# A nanobody interface with a DUF3168 domain-containing protein

The target was a DUF3168 domain-containing protein from Rhodobacterales. Its site comprised a largely hydrophobic helical surface near the N terminus, a short strand and the loop that followed it.

Target sequence: MLGIKGYIMSLTAGQQAMIARIINMPGRPNLVLPAGPAADCPRYVVQEAGGAQRTVGLDGHTDSTPEIIVRVETNTKYSVENAELVAALVALFRPGDRFDGVTIIDAPLPRPALPTTRGIYAVPIRIRGQYSF

Starting nanobody (VHH) sequence: QVQLVESGGGLVQAGGSLRLSCAASGSTSNILIMGWYRQAPGKQREVVATSWITGLIIYADSVKGRFTISRDNDKNTVDLQMNNLKPEDTADYYCRAFVVSETGVVKPYWGQGTQVTVSS

Predicted structure:
Amino acid sequence: MLGIKGYIMSLTAGQQAMIARIINMPGRPNLVLPAGPAADCPRYVVQEAGGAQRTVGLDGHTDSTPEIIVRVETNTKYSVENAELVAALVALFRPGDRFDGVTIIDAPLPRPALPTTRGIYAVPIRIRGQYSF
Amino acid sequence: QVQLVESGGGLVQAGGSLRLSCAASGSTSNILIMGWYRQAPGKQREVVATSWITGLIIYADSVKGRFTISRDNDKNTVDLQMNNLKPEDTADYYCRAFVVSETGVVKPYWGQGTQVTVSS
């Protein structure tokens, strides 16, 4: 089982830059890293993405295409709020944005809402960039 | 549950140097990010430099090459070495920490700040 420290140490530089951008987002909801639910809605929940890259060539670079998935979670009665929080996250990562070695090429991709469970309305959003070291 | 105490501010002439220090106490086992923010009179608070527990360091463009952040994870301290200071660096400097709970929730903490004045 990967604890919170193990998750943090598994993050690539590009993933850390993306998470830091969300951490510093003005007016953001609660932010939760993967360790289990504990915060009240509304919240951004970072999922473990398949972008845990560890490629090291002999002279090469690692993690040139970092990706995170963030679930935007609200109570079901606040689904309009969810759309606004999704829009805010999309606006934070617009194509052409450059920060901390990351360049956003494609706009973040919201996915269909997950089945409602235990009163939580959840929309996953994929955020992907290029990392130039 | 985390307390941050800054030190090292003061008055310095343009071109001079200062070193700021911040010590974290309390529930310090999972401090994800420690860093420095500043607020000039009449301006919004802005990030200056941050250091992740992983070793990742991020600087604001305005301070790159002049400021150096360093972090001691064993002592839970973060220092900011400020060289070639300019009058526009005059501000209240605040230490900030982001702590991650065992359940993954990210919680911010601020220090009370230390004043830096750069005279021309």

All structures were predicted, and all effects were computed from those models rather than measured. Numbering ran sequentially along each chain, without an antibody scheme. Each step mutated the parent sequence, the best binder up to that point, and was compared with it.

## The CDRs against the helices and strand

The first step introduced F98T+S101F in CDR3, where F98 had rested on target I23 and S101 had grazed target I4. Predicted binding was much weaker, and the nanobody could not be placed reliably. The effects of the two mutations could not be separated.

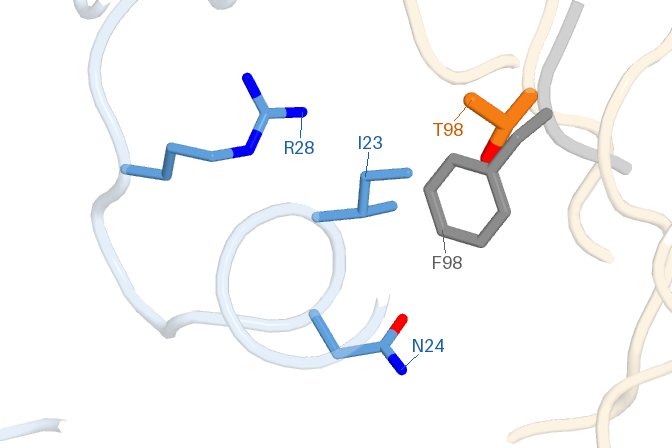
F98T near target I23, N24 and R28, with the old side chain in gray, the new one in orange and target residues in blue. Here and below, any dashes link polar atoms that lie close in one sampled model; only those that persist from model to model count as bonds in the text.

Next came L32V+G104S. Binder L32 in CDR1 had lain against target I8, and G104 in CDR3 had shared a backbone hydrogen bond with target L33. The modelled interface deteriorated sharply, leaving no dependable pose. Valine may have fallen short of I8, or serine may have disturbed the loop.

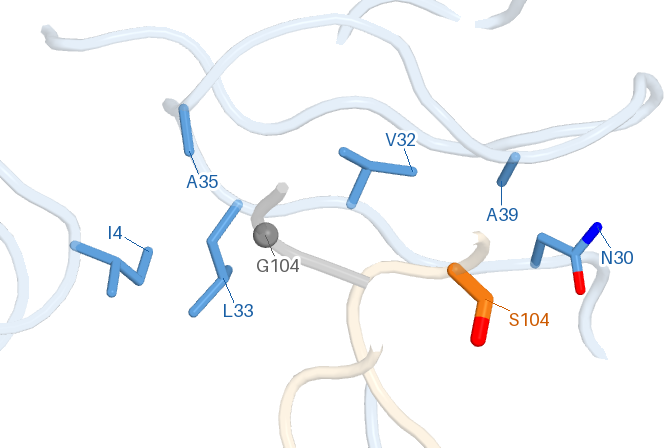
G104S laid onto the parent's pose, with target I4, N30, V32, L33, A35 and A39.

V106Y altered a CDR3 valine that had paired its backbone with target L31 and nestled against target L31 and L33. This variant greatly underperformed in silico and had no well-defined position. The ring was probably too bulky to fit while the backbones stayed paired.

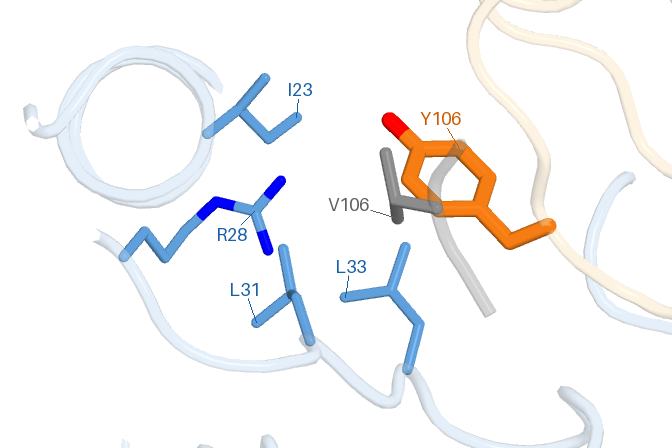
V106Y with target I23, R28, L31 and L33.

In CDR2, W52F replaced a tryptophan that had covered target Q16, I19 and A20. The modelled interaction became far weaker, and its geometry uncertain. Aromatic character alone seemed insufficient, suggesting that this helical patch needed the broader indole ring.

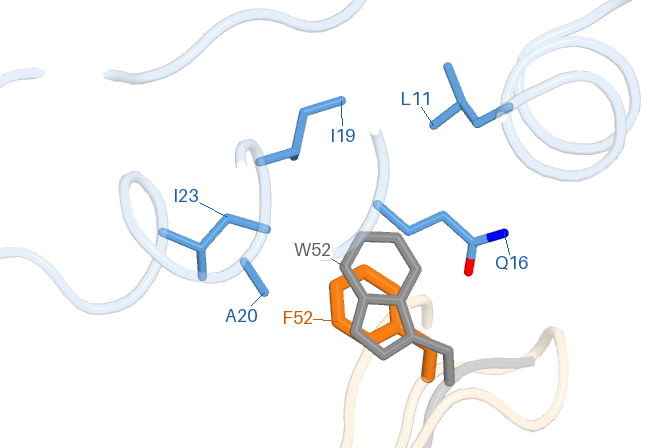
W52F with target L11, Q16, I19, A20 and I23.

## CDR2 and the surface around target Q16

S29R+L56H changed a CDR1 serine that had brushed target K5 and a CDR2 leucine that had contacted target A13 and Q16. The pair was expected to reduce affinity, and no convincing complex emerged. Charge repulsion from K5 or the greater polarity of histidine could have contributed.

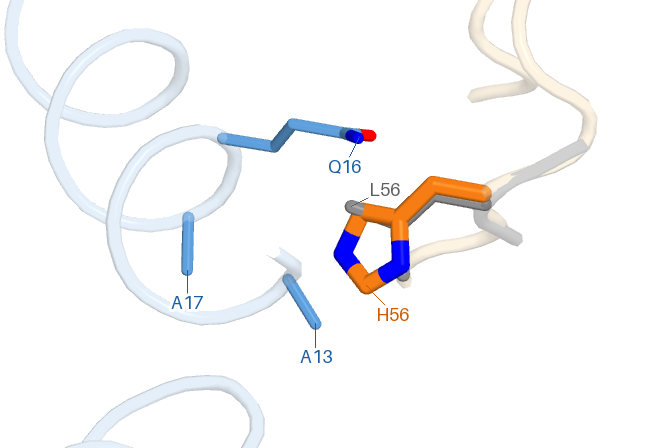
L56H with target A13, Q16 and A17.

L56F replaced the same leucine, beside target A13 and Q16, on its own. Predicted binding was stronger, and this variant became the parent sequence. F56 kept both contacts and also reached target A17, probably because a flat ring could cover more of the surface formed by the small alanines.

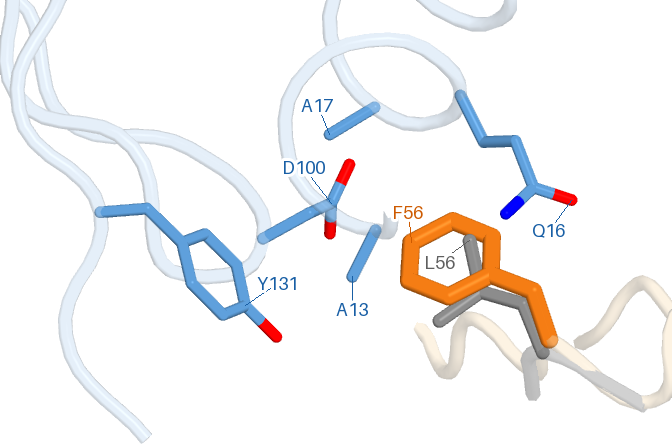
L56F with target A13, Q16, A17, D100 and Y131.

T54N+Y59G followed, also in CDR2. T54 had touched target I8, M9 and Q16 and hydrogen-bonded to Q16, while Y59 had only skimmed target D100. The modelled interface deteriorated greatly, with no trustworthy arrangement of the chains. Asparagine may have lacked threonine's hydrophobic fit, or glycine may have loosened the nanobody's own structure.

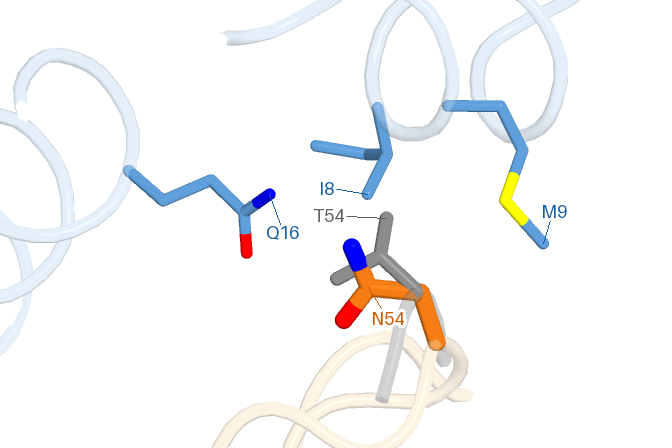
T54N with target I8, M9 and Q16.

## The hydrophobic patches under CDR3 and CDR2

V100F+V106Y enlarged two CDR3 valines. Binder V100 had sat against target I4 and L33, and V106 against target L31 and L33. Predicted binding was far weaker, and the pose was unresolved. Since V106Y alone had already caused a large predicted loss, the step revealed little about V100F.

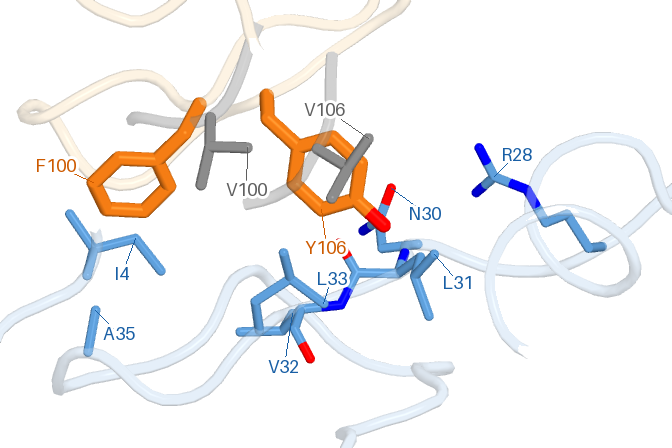
V100F+V106Y laid onto the parent's pose, with target I4, R28, N30, L31, V32, L33 and A35.

F56I exchanged the ring spanning target A13, Q16 and A17 for an aliphatic side chain. It underperformed by a wide margin in silico and could not be positioned with confidence. Leucine had been tolerated here, so isoleucine's branching next to the backbone was a likelier cause than ring loss alone.

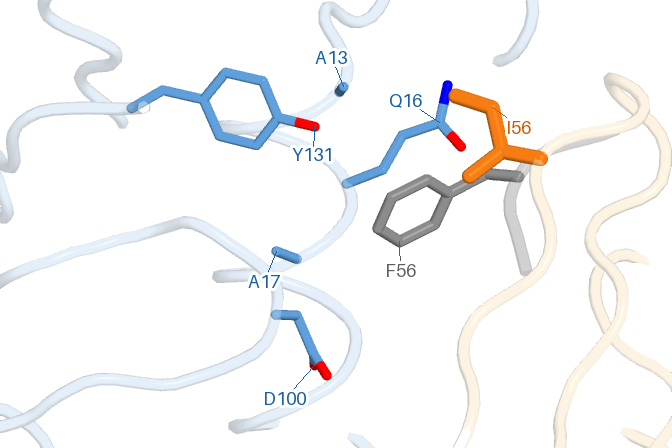
F56I with target A13, Q16, A17, D100 and Y131.

V100T+E102D changed the binder valine beside target I4 and L33, together with a glutamate at the edge of target A35. Predicted binding was essentially unchanged, and the parent sequence was retained. T100 made only light contact with target I4, I8 and L33, and D102 still grazed A35. Threonine's valine-like shape may have sufficed.

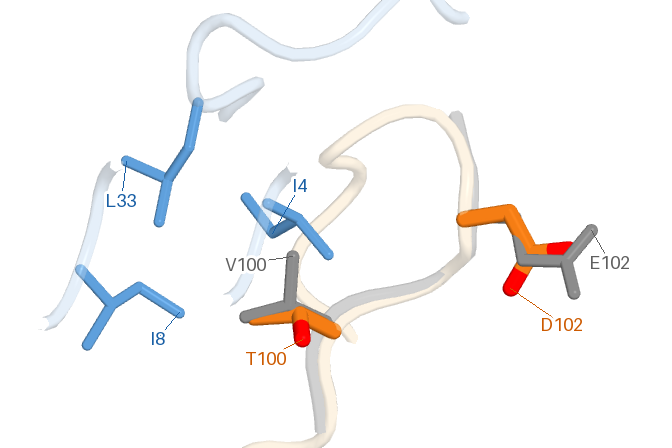
V100T+E102D with target I4, I8 and L33.

The next step was F98D+T103Q. In the parent sequence, F98 had leaned on target I23 and T103 on target P37. The modelled interface improved, and both mutations were carried forward. D98 scarcely reached I23, and Q103 lightly touched target V32, L33, A35 and G36. Elsewhere, binder R96 gained a hydrogen bond to target N24, and binder V106 settled against I23. Removing the ring may have let CDR3 reseat itself, although neither mutation was tested alone.

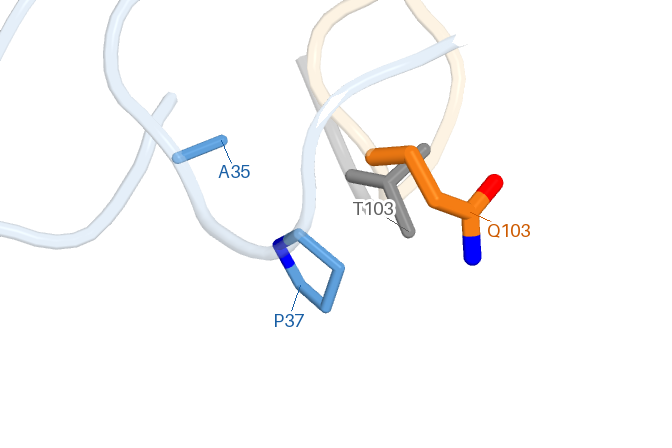
T103Q with target A35 and P37.

F56V shortened the CDR2 side chain lying over target A13, Q16 and A17. The modelled interaction became weaker. V56 retained only the Q16 contact, consistent with a benefit from covering the alanines. The contacts did not explain why valine fared less poorly than isoleucine.

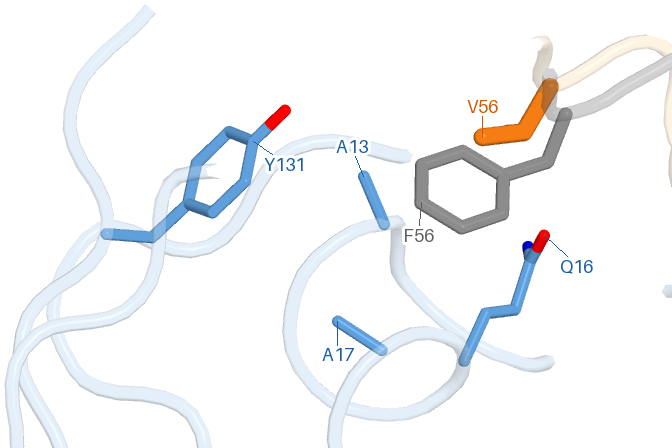
F56V with target A13, Q16, A17 and Y131.

F56Y+V106P added a hydroxyl to that same ring and replaced the valine that had contacted target I23, L31 and L33. The pair was expected to reduce affinity severely, and no reliable pose was found. Proline lacks an amide hydrogen and may have broken the backbone pairing with L31, so the effect of tyrosine remained unknown.

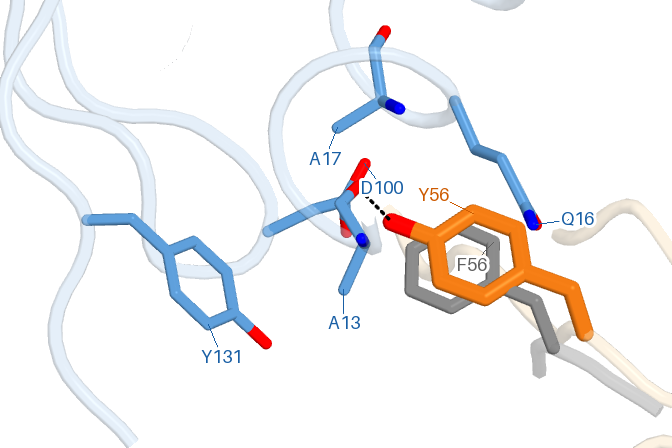
F56Y with target A13, Q16, A17, D100 and Y131.

## The target strand, its flanking loops and the N-terminal helix

I57L+G104R combined changes in CDR2 and CDR3. I57 had made no consistent target contact, and G104 had met target L33 through a backbone hydrogen bond. The variant outperformed its parent in silico and became the new parent sequence.

R104 preserved that bond, lay against target I4, L33, P34, A35 and G36, and hydrogen-bonded to the backbone of P34. L57 still lacked a steady contact, and binder V105 lost its contact with target A39. Arginine's long aliphatic stem and polar tip plausibly suited this mix of hydrophobic side chains and exposed backbone, but an indirect contribution from I57L could not be excluded.

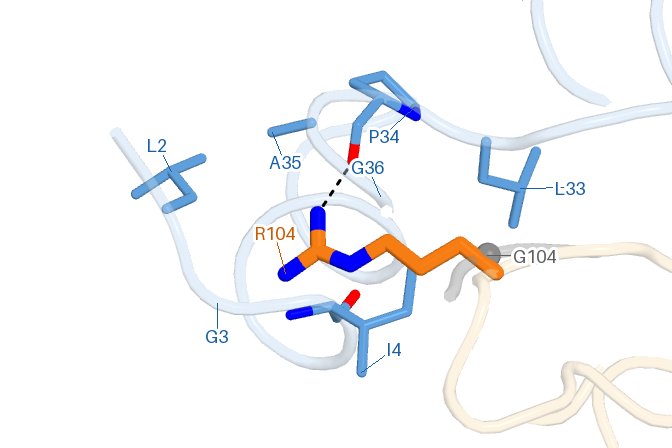
G104R with target L2, G3, I4, L33, P34, A35 and G36.

L32Y placed a ring where the CDR1 leucine had met target I8. Predicted binding was much weaker. Y32 still contacted I8, and binder framework residue Y37 gained packing against target N24, so the contacts offered no clear explanation.

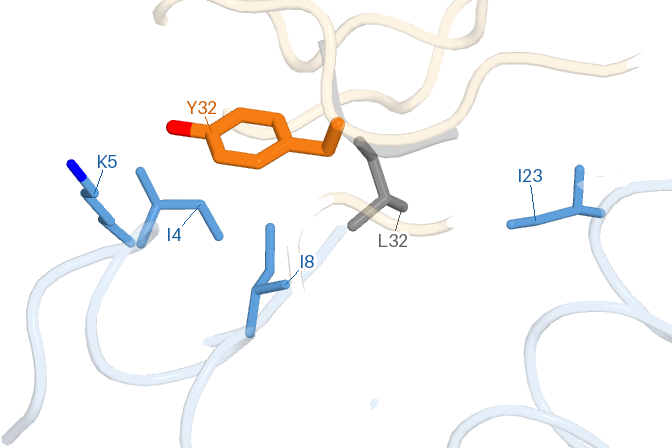
L32Y with target I4, K5, I8 and I23.

R96Y+V106I altered two CDR3 residues. R96 had hydrogen-bonded to target N24 while lying near the like-charged target R28. V106 had contacted target I23, L31 and L33, with hydrogen bonds from its backbone to R28 and L31. The modelled interaction weakened greatly, and the binding geometry was no longer defined. Loss of the N24 bond or crowding by isoleucine may have outweighed any relief of charge repulsion.

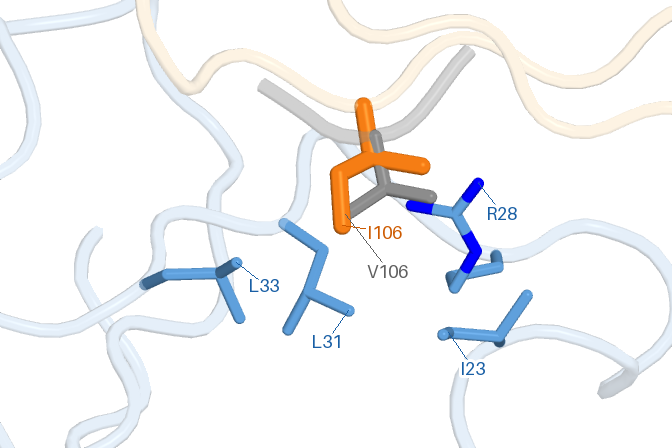
V106I with target I23, R28, L31 and L33.

## The interface as a whole

The best design carried L56F+I57L+F98D+T103Q+G104R. It far outperformed the starting nanobody in silico, and its interface was predicted with confidence.

Final sequence: QVQLVESGGGLVQAGGSLRLSCAASGSTSNILIMGWYRQAPGKQREVVATSWITGFLIYADSVKGRFTISRDNDKNTVDLQMNNLKPEDTADYYCRADVVSEQRVVKPYWGQGTQVTVSS

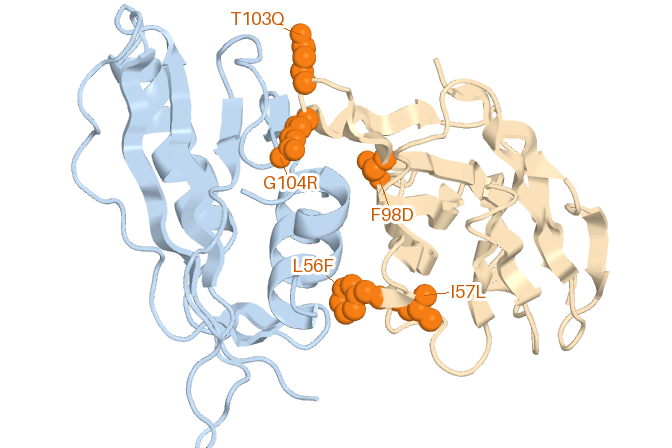
The final complex, with the target in pale blue, the binder in pale orange and side chains that differ from the start as orange spheres.

On the target helices, the predictions favored broad aromatic side chains from CDR2: tryptophan at binder position 52 over target Q16, I19 and A20, and phenylalanine at 56 over target A13, Q16 and A17. The best model also kept binder L32 against target I8, binder T54 bonded to target Q16, and binder Y37 and R96 bonded to target N24.

Along the strand, they favored backbone pairing of binder positions 104 and 106 with target L33 and L31, with an arginine at 104 reaching the adjoining loop and a compact valine at 106. Binder position 100 accepted valine or threonine, and 98 did not require a ring. Support for D98 and R104 came only from paired mutations.

The predictions argued against a smaller ring at binder position 52, isoleucine or valine at 56, and tyrosine at 32 or 106. Every variant that replaced V106 had much weaker predicted binding, although only tyrosine was tested there alone.